Q: The target is ubiquitin from Sulfolobaceae: MSKVIFFGPLVQAFNSKEIEVKGEDVLQVLKNVDKKGIILDLDNNTIRPGYIILINGVDWRIKGGKITDNDIIQIIPINHGG

The starting nanobody, numbered sequentially rather than by an antibody scheme, is: QWQLVESGGGLVQAGGSLRLSCTASGFLSSLLIIGWYRQTAGNEREWVAFIASSGGTYYADSVKGRFTISRDNAKNTVYLQMNSLKPEDTAVYYCAATSLRNAADLHWGQGTPVTVSS

Modelled complex:
Amino acid sequence: MSKVIFFGPLVQAFNSKEIEVKGEDVLQVLKNVDKKGIILDLDNNTIRPGYIILINGVDWRIKGGKITDNDIIQIIPINHGG
Amino acid sequence: QWQLVESGGGLVQAGGSLRLSCTASGFLSSLLIIGWYRQTAGNEREWVAFIASSGGTYYADSVKGRFTISRDNAKNTVYLQMNSLKPEDTAVYYCAATSLRNAADLHWGQGTPVTVSS
């Protein structure tokens, strides 16, 4: 299991500061957590603009998005609250 | 052509302060300066602080309460005020920007080195 930590308005959107979840990469983790497609663009299977996703403090694209047990995934909304 | 230019780094004693600046030049209609990462030799770049377009601020736990991020929209500049500096804050600090219209990669400046001596 890995842990997703939500920042800013995402805490209210997901009704939790953090969730434990299964997944072997960032997109799989998001499919299990983000059923309404707030972060995930369900039609294109991509992440919507305006979110930064960190795996253990490192941008997910730098490491290729792979997730292992006990990883910390932080989701930071950069274009919200307008 | 555009670029991100960091400044304000240097040598400082532990307990001291520095203010980093990041300015974008050129055409940037699709990019937002979002904040700062830092990197030590042999390690990956790690998050330090971000500022949303709305003004919301976010900090890594290791710097929370000591660092303050801010934006001056008139100058197209993002600042990082670093107070109560520790030797473990020694790193190259990189300004980062991202596209808010497309799922785009992070864009980096050249970096500004910060050394905190004990």

A: All structures and binding effects here are model predictions, so experiments might show something different.

Q: The first step mutates binder Ala103 to Pro in CDR3. Does the variant still hold onto the target as well?

A: No, it is predicted to hold on less well. Alanine grazes target Ile47, Pro49 and Arg61, while proline rests against Pro49 and Gly50. However, binder Ser53 loses its hydrogen bond to target Asn79, which may outweigh the new packing. The start remains the baseline.

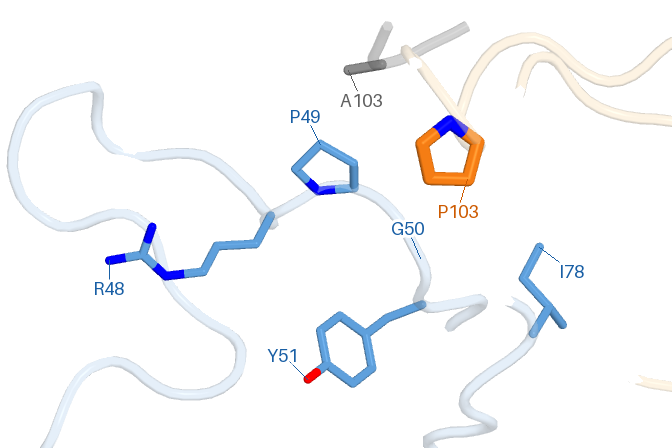
Ala103 to Pro near target Pro49 and Gly50, with the old side chain in gray overlaid on the new pose, the new one in orange and target residues in blue. The close-ups each come from a single predicted structure, whose polar contacts are dashed; the text follows the consensus of the predictions, so the two can differ.

Q: After Ser53 to Tyr and Tyr58 to Leu, both in CDR2, does the binder attach better?

A: No, predicted attachment is far weaker. In the baseline, serine hydrogen-bonds to target Ile78 and Asn79, while tyrosine lies against target Phe7, Ile76 and Pro77 and bonds to the Pro77 backbone. The variant cannot be placed reliably, and neither mutation can be blamed alone.

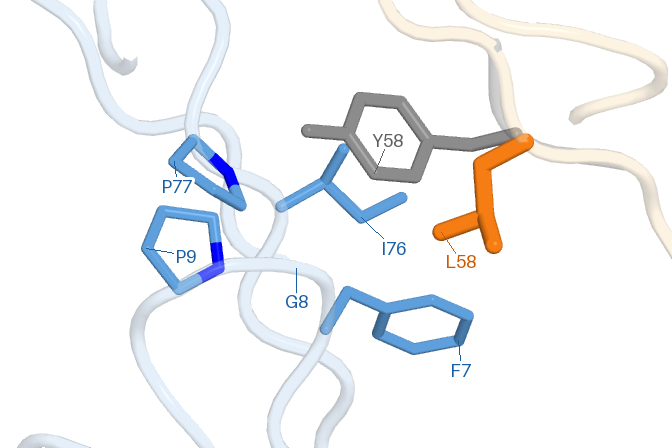
Tyr58 to Leu, overlaid on the baseline pose near target Phe7, Ile76 and Pro77.

Q: What is Leu106 to Tyr, in CDR3, likely to do to binding?

A: It is predicted to diminish it greatly. Leucine sits against target Asp59, and no dependable pose emerges with tyrosine. The larger, rigid ring may not fit there.

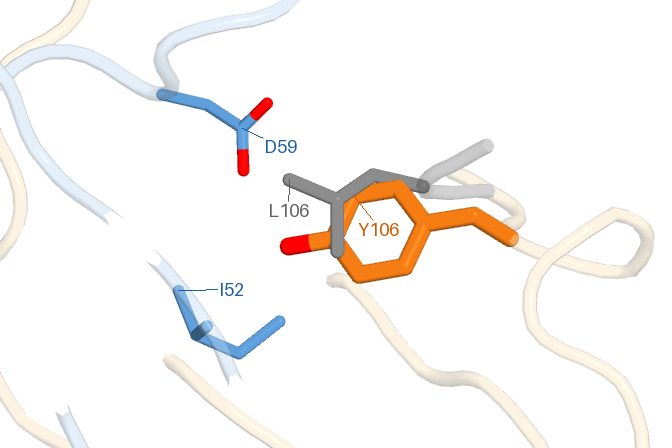
Leu106 to Tyr, overlaid on the baseline pose near target Ile52 and Asp59.

Q: Does the binder hold on as well with Tyr58 to Arg?

A: No, its predicted hold is far weaker, and its placement is uncertain. A flexible, charged arginine probably cannot replace an aromatic ring on the hydrophobic patch formed by target Phe7, Ile76 and Pro77.

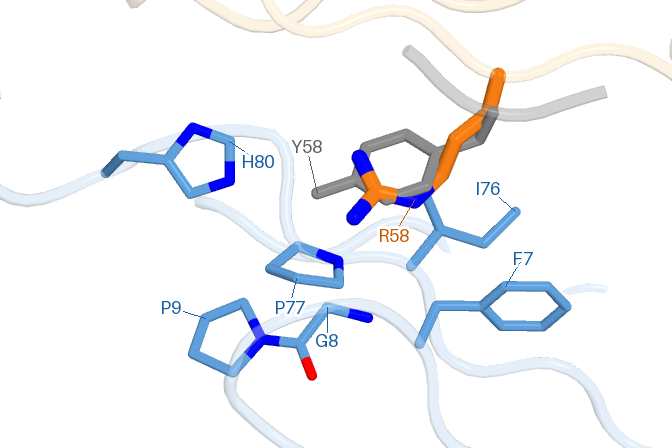
Tyr58 to Arg beside target Phe7, Ile76 and Pro77.

Q: Does Ala52 to Leu, in CDR2, make the binder attach better?

A: No, it is expected to attach less well. Both residues touch target Ile78. Binder Phe50 gains contact with target Leu54, but the framework's Trp47 loses target Phe7, Gln74 and Ile76, suggesting that leucine disturbs packing elsewhere.

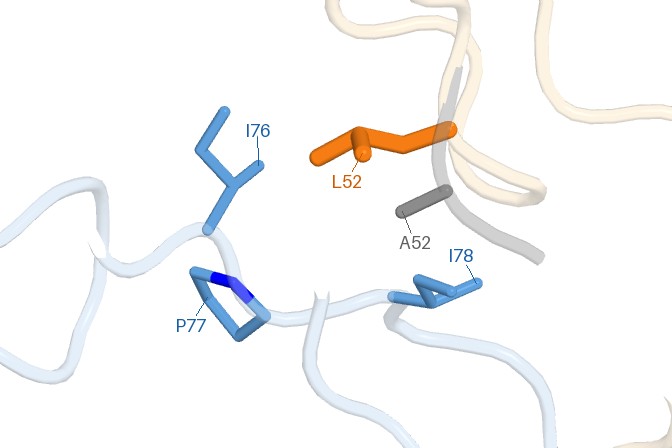
Ala52 to Leu near target Ile76, Pro77 and Ile78.

Q: What are Ala52 to Val and Ser54 to Met likely to do together?

A: They are expected to weaken binding sharply. The baseline alanine meets target Ile78, while the serine bonds to the backbone of target His80 and touches Gly81. Two bulkier hydrophobic residues may sit poorly in CDR2, but there is no trustworthy pose to check.

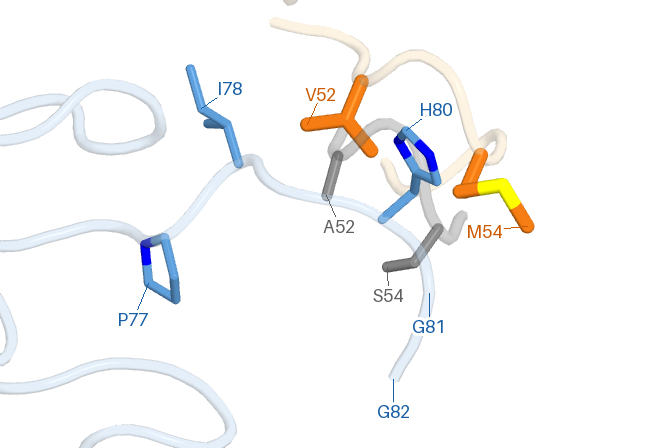
Ala52 to Val and Ser54 to Met near target Ile78, His80 and Gly81.

Q: With Ala52 to Asn and, in CDR3, Asn102 to Met, does the binder still hold on?

A: Yes, about as well in the prediction, so the baseline stays. Binder position 52 still meets target Ile78, and 102 still only brushes target Pro49. Binder Ser53 and Ser54 gain contacts with target His80, while binder Tyr58 stops packing against target Pro77. These changes may cancel out.

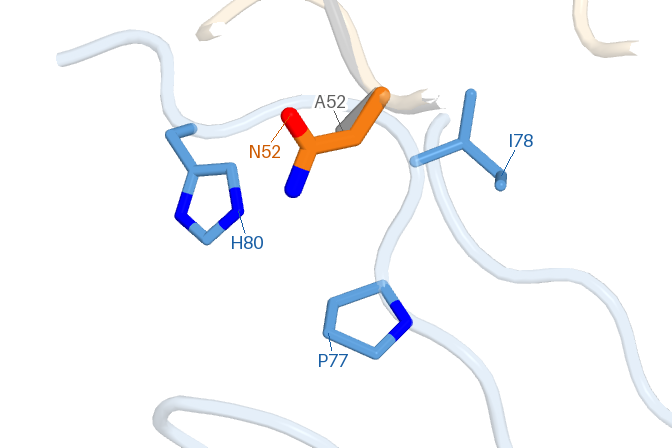
Ala52 to Asn near target Pro77, Ile78 and His80.

Q: After Ser54 to Gly and Asn102 to Ser, does the binder attach better?

A: Yes, it is predicted to attach far better, and both mutations enter the baseline. Glycine makes a backbone-to-backbone hydrogen bond with target His80, replacing serine's bond. Binder Ala52 now packs against that histidine, and binder Ser53 and Tyr58 hydrogen-bond to it, though binder Tyr37, Glu44 and Phe50 lose some packing. The new Ser102 hardly reaches target Pro49. Glycine's flexibility plausibly lets CDR2 settle around the histidine, but this step does not separate the two mutations.

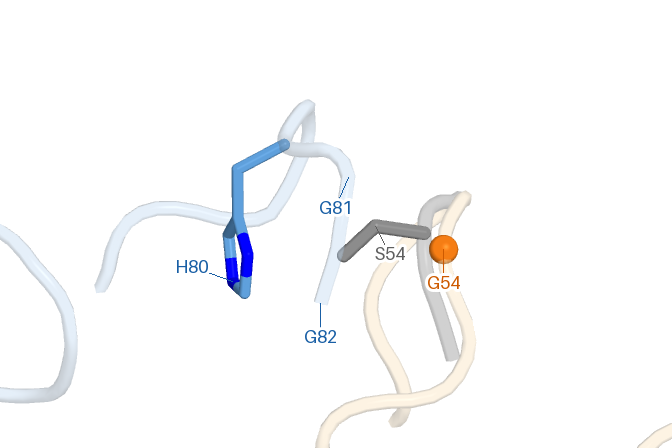
Ser54 to Gly beside target His80, Gly81 and Gly82.

Q: What is Ala104 to Gly, in CDR3, likely to do?

A: It is predicted to enhance binding, so it joins the baseline. Either residue hydrogen-bonds through its backbone to target Arg61. Binder Glu44 regains contact with target Lys63, and binder Trp47 trades packing against target Phe7 and Gln74 for Gly57. Glycine may relax the loop, though the contacts offer no clear explanation.

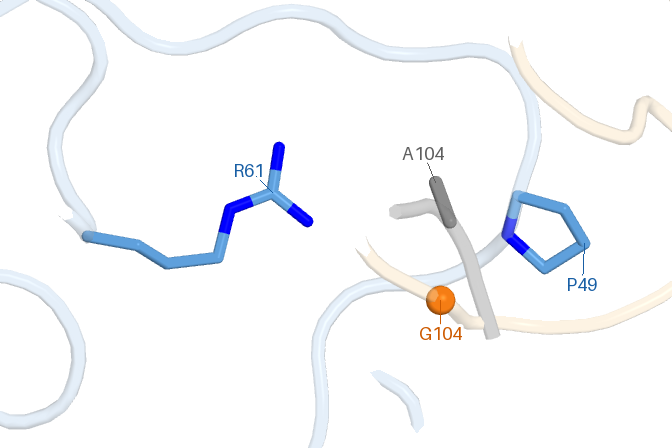
Ala104 to Gly near target Pro49 and Arg61.

Q: On this baseline, does the Ala103 to Pro variant hold on as well?

A: No, its computed hold is much poorer, with no reliable pose. Alanine only skims target Ile47 and Pro49, so the cost may come from proline restricting the loop's backbone.

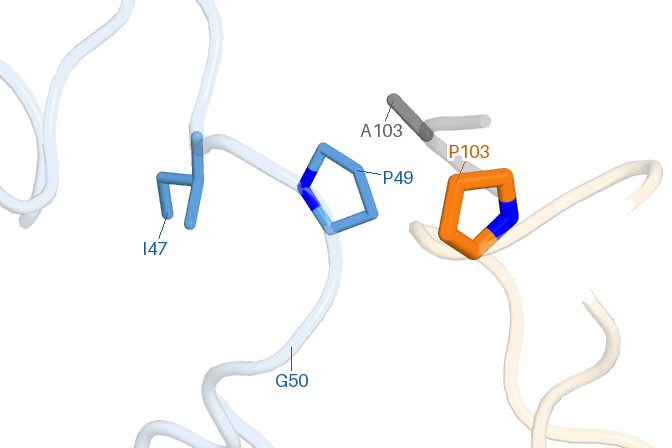
Ala103 to Pro, overlaid on the baseline pose near target Ile47, Pro49 and Gly50.

Q: Do Ala52 to Ile and Leu106 to Lys make the binder attach better?

A: No, predicted attachment falls steeply, leaving the pose unresolved. Alanine fits against target Ile78 and His80, and leucine against target Asp59. Lysine could in principle pair with that aspartate, but this combination shows no benefit, and either mutation could be responsible.

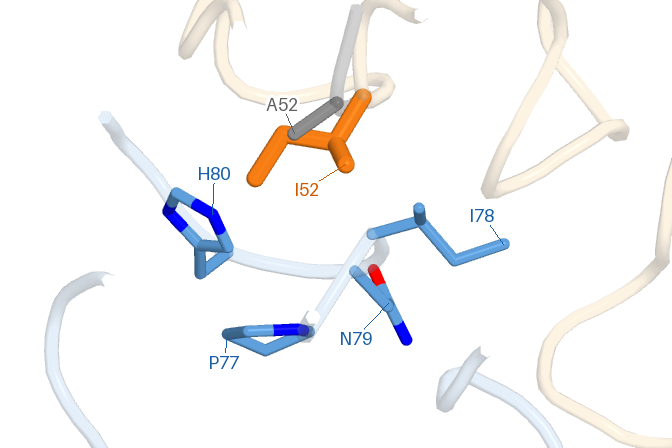
Binder Ala52 to Ile, overlaid on the baseline pose near target Ile78 and His80.

Q: What is the likely effect of Ser53 to Arg?

A: It is predicted to diminish binding greatly. Serine hydrogen-bonds with target Asn79 and the backbones of Ile78 and His80. The variant has no convincing placement, and arginine is probably too long for this close polar network.

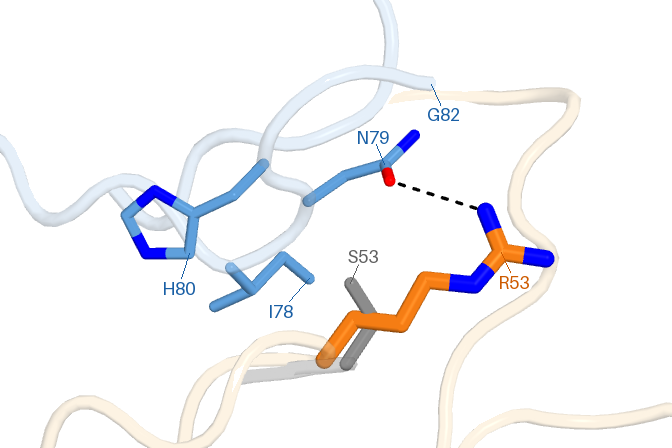
Ser53 to Arg near target Ile78, Asn79 and His80.

Q: With Leu100 to Ile and Asp105 to Met in CDR3, does the binder hold on as well?

A: No, it is predicted to hold on far less well. Leucine lies against target Ile78 and Asn79, and aspartate forms a salt bridge with target Arg61. Neutral methionine cannot keep that bridge, and isoleucine branches closer to the backbone. The pose is uncertain, as is each mutation's share.

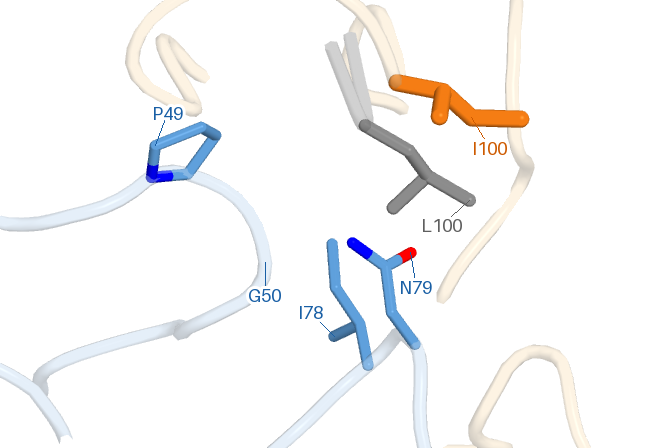
Leu100 to Ile near target Ile78 and Asn79.

Q: Does the binder attach better after Leu100 to Pro?

A: No, modelled attachment is far worse. A backbone hydrogen bond to target Asn79 replaces leucine's packing. Binder Leu32, Ala52 and Ser53 also lose contacts with target Ile78, His80 and Asn79, respectively. Binder Trp47 recovers some packing, apparently too little to compensate.

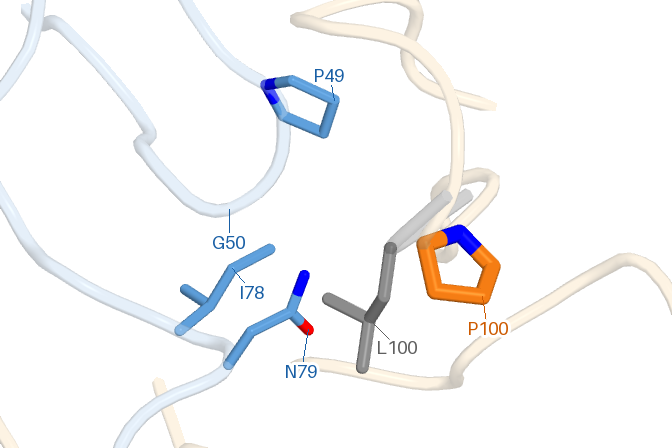
Leu100 to Pro near target Pro49, Ile78 and Asn79.

Q: What are Tyr58 to Asn and Leu106 to Ile likely to do?

A: They are expected to reduce binding severely, and no credible pose emerges. The baseline tyrosine touches target Phe7 and Ile76 and bonds to Pro77 and His80, a span asparagine probably cannot cover. Isoleucine may also fit differently against target Asp59.

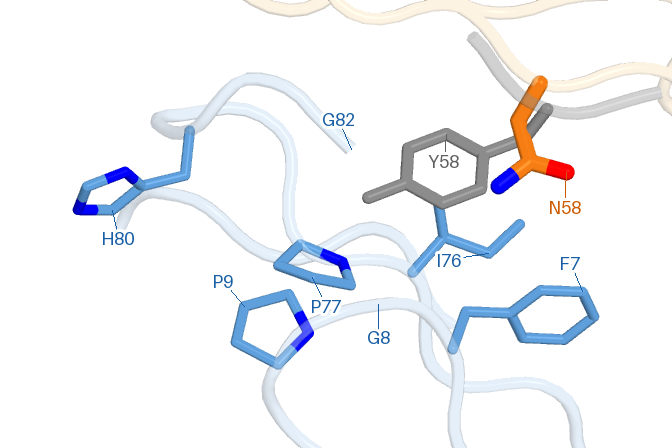
Tyr58 to Asn near target Phe7, Ile76, Pro77 and His80.

Q: Does the Leu100 to Lys variant keep its hold?

A: No, its expected hold is far weaker. The binder shifts, and lysine just grazes target Ile72 instead of packing against Ile78 and Asn79. Binder Gly54 loses its bond to target His80. A charge seems poorly suited to leucine's site.

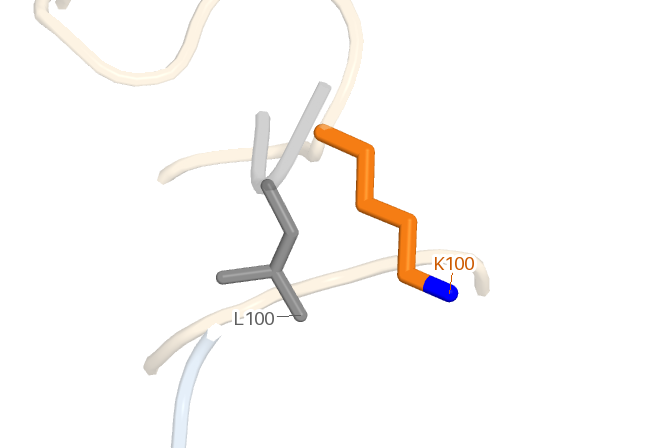
Leu100 to Lys, with the old binder overlaid on the new pose.

Q: After Phe50 to Tyr in CDR2, does the binder attach better?

A: No, it is predicted to attach much less well. Both rings meet target Ile52 and Ile76, but binder Leu32, Glu44 and Trp47 lose packing against target Ile78, Ile62 and Gly57, respectively. Accommodating a hydroxyl on this hydrophobic surface may unsettle the wider interface.

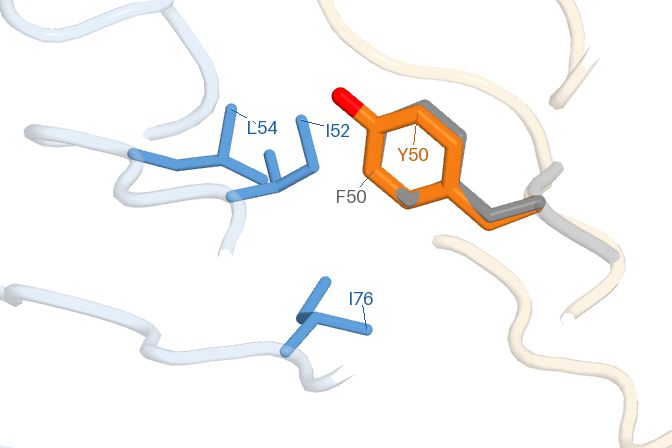
Phe50 to Tyr near target Ile52, Leu54 and Ile76.

Q: Which design comes out best overall?

A: The one carrying Ser54 to Gly, Asn102 to Ser and Ala104 to Gly. It has a confidently modelled interface and is predicted to bind far better than the start: QWQLVESGGGLVQAGGSLRLSCTASGFLSSLLIIGWYRQTAGNEREWVAFIASGGGTYYADSVKGRFTISRDNAKNTVYLQMNSLKPEDTAVYYCAATSLRSAGDLHWGQGTPVTVSS

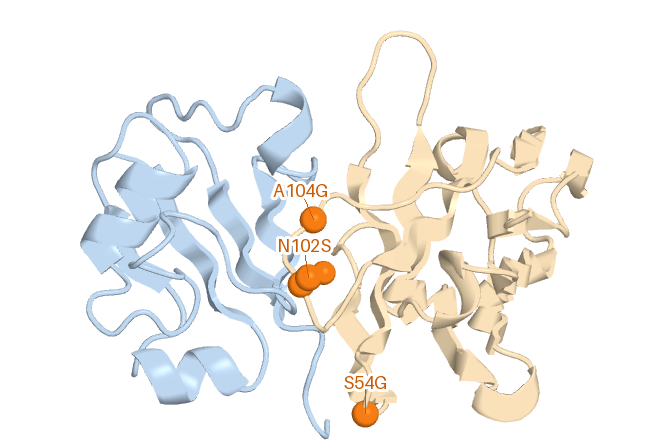
The whole final complex, with the target pale blue, the binder pale orange and the mutated positions as orange spheres.

Q: What does this target want from a binder?

A: The predictions favor hydrophobic cover for target Phe7, Ile52, Leu54, Ile76 and Ile78, supplied by binder Leu32, Ile34, Trp47, Phe50, Tyr58 and Leu100. Along the target's tail, from Ile78 to His80, they favor compact CDR2 residues, with Ala52 packing and Ser53 and Gly54 hydrogen-bonding alongside Tyr58. In CDR3, they favor Gly104 and acidic Asp105 facing target Arg61, and Leu106 against target Asp59, although binder Asp105 is never changed alone.

They disfavor binders with proline at 100 or 103, positive charge at 53, 58 or 100, tyrosine at 50 or 106, or leucine at 52. Size alone may not be the issue at 52, since asparagine is tolerated there in a paired mutation.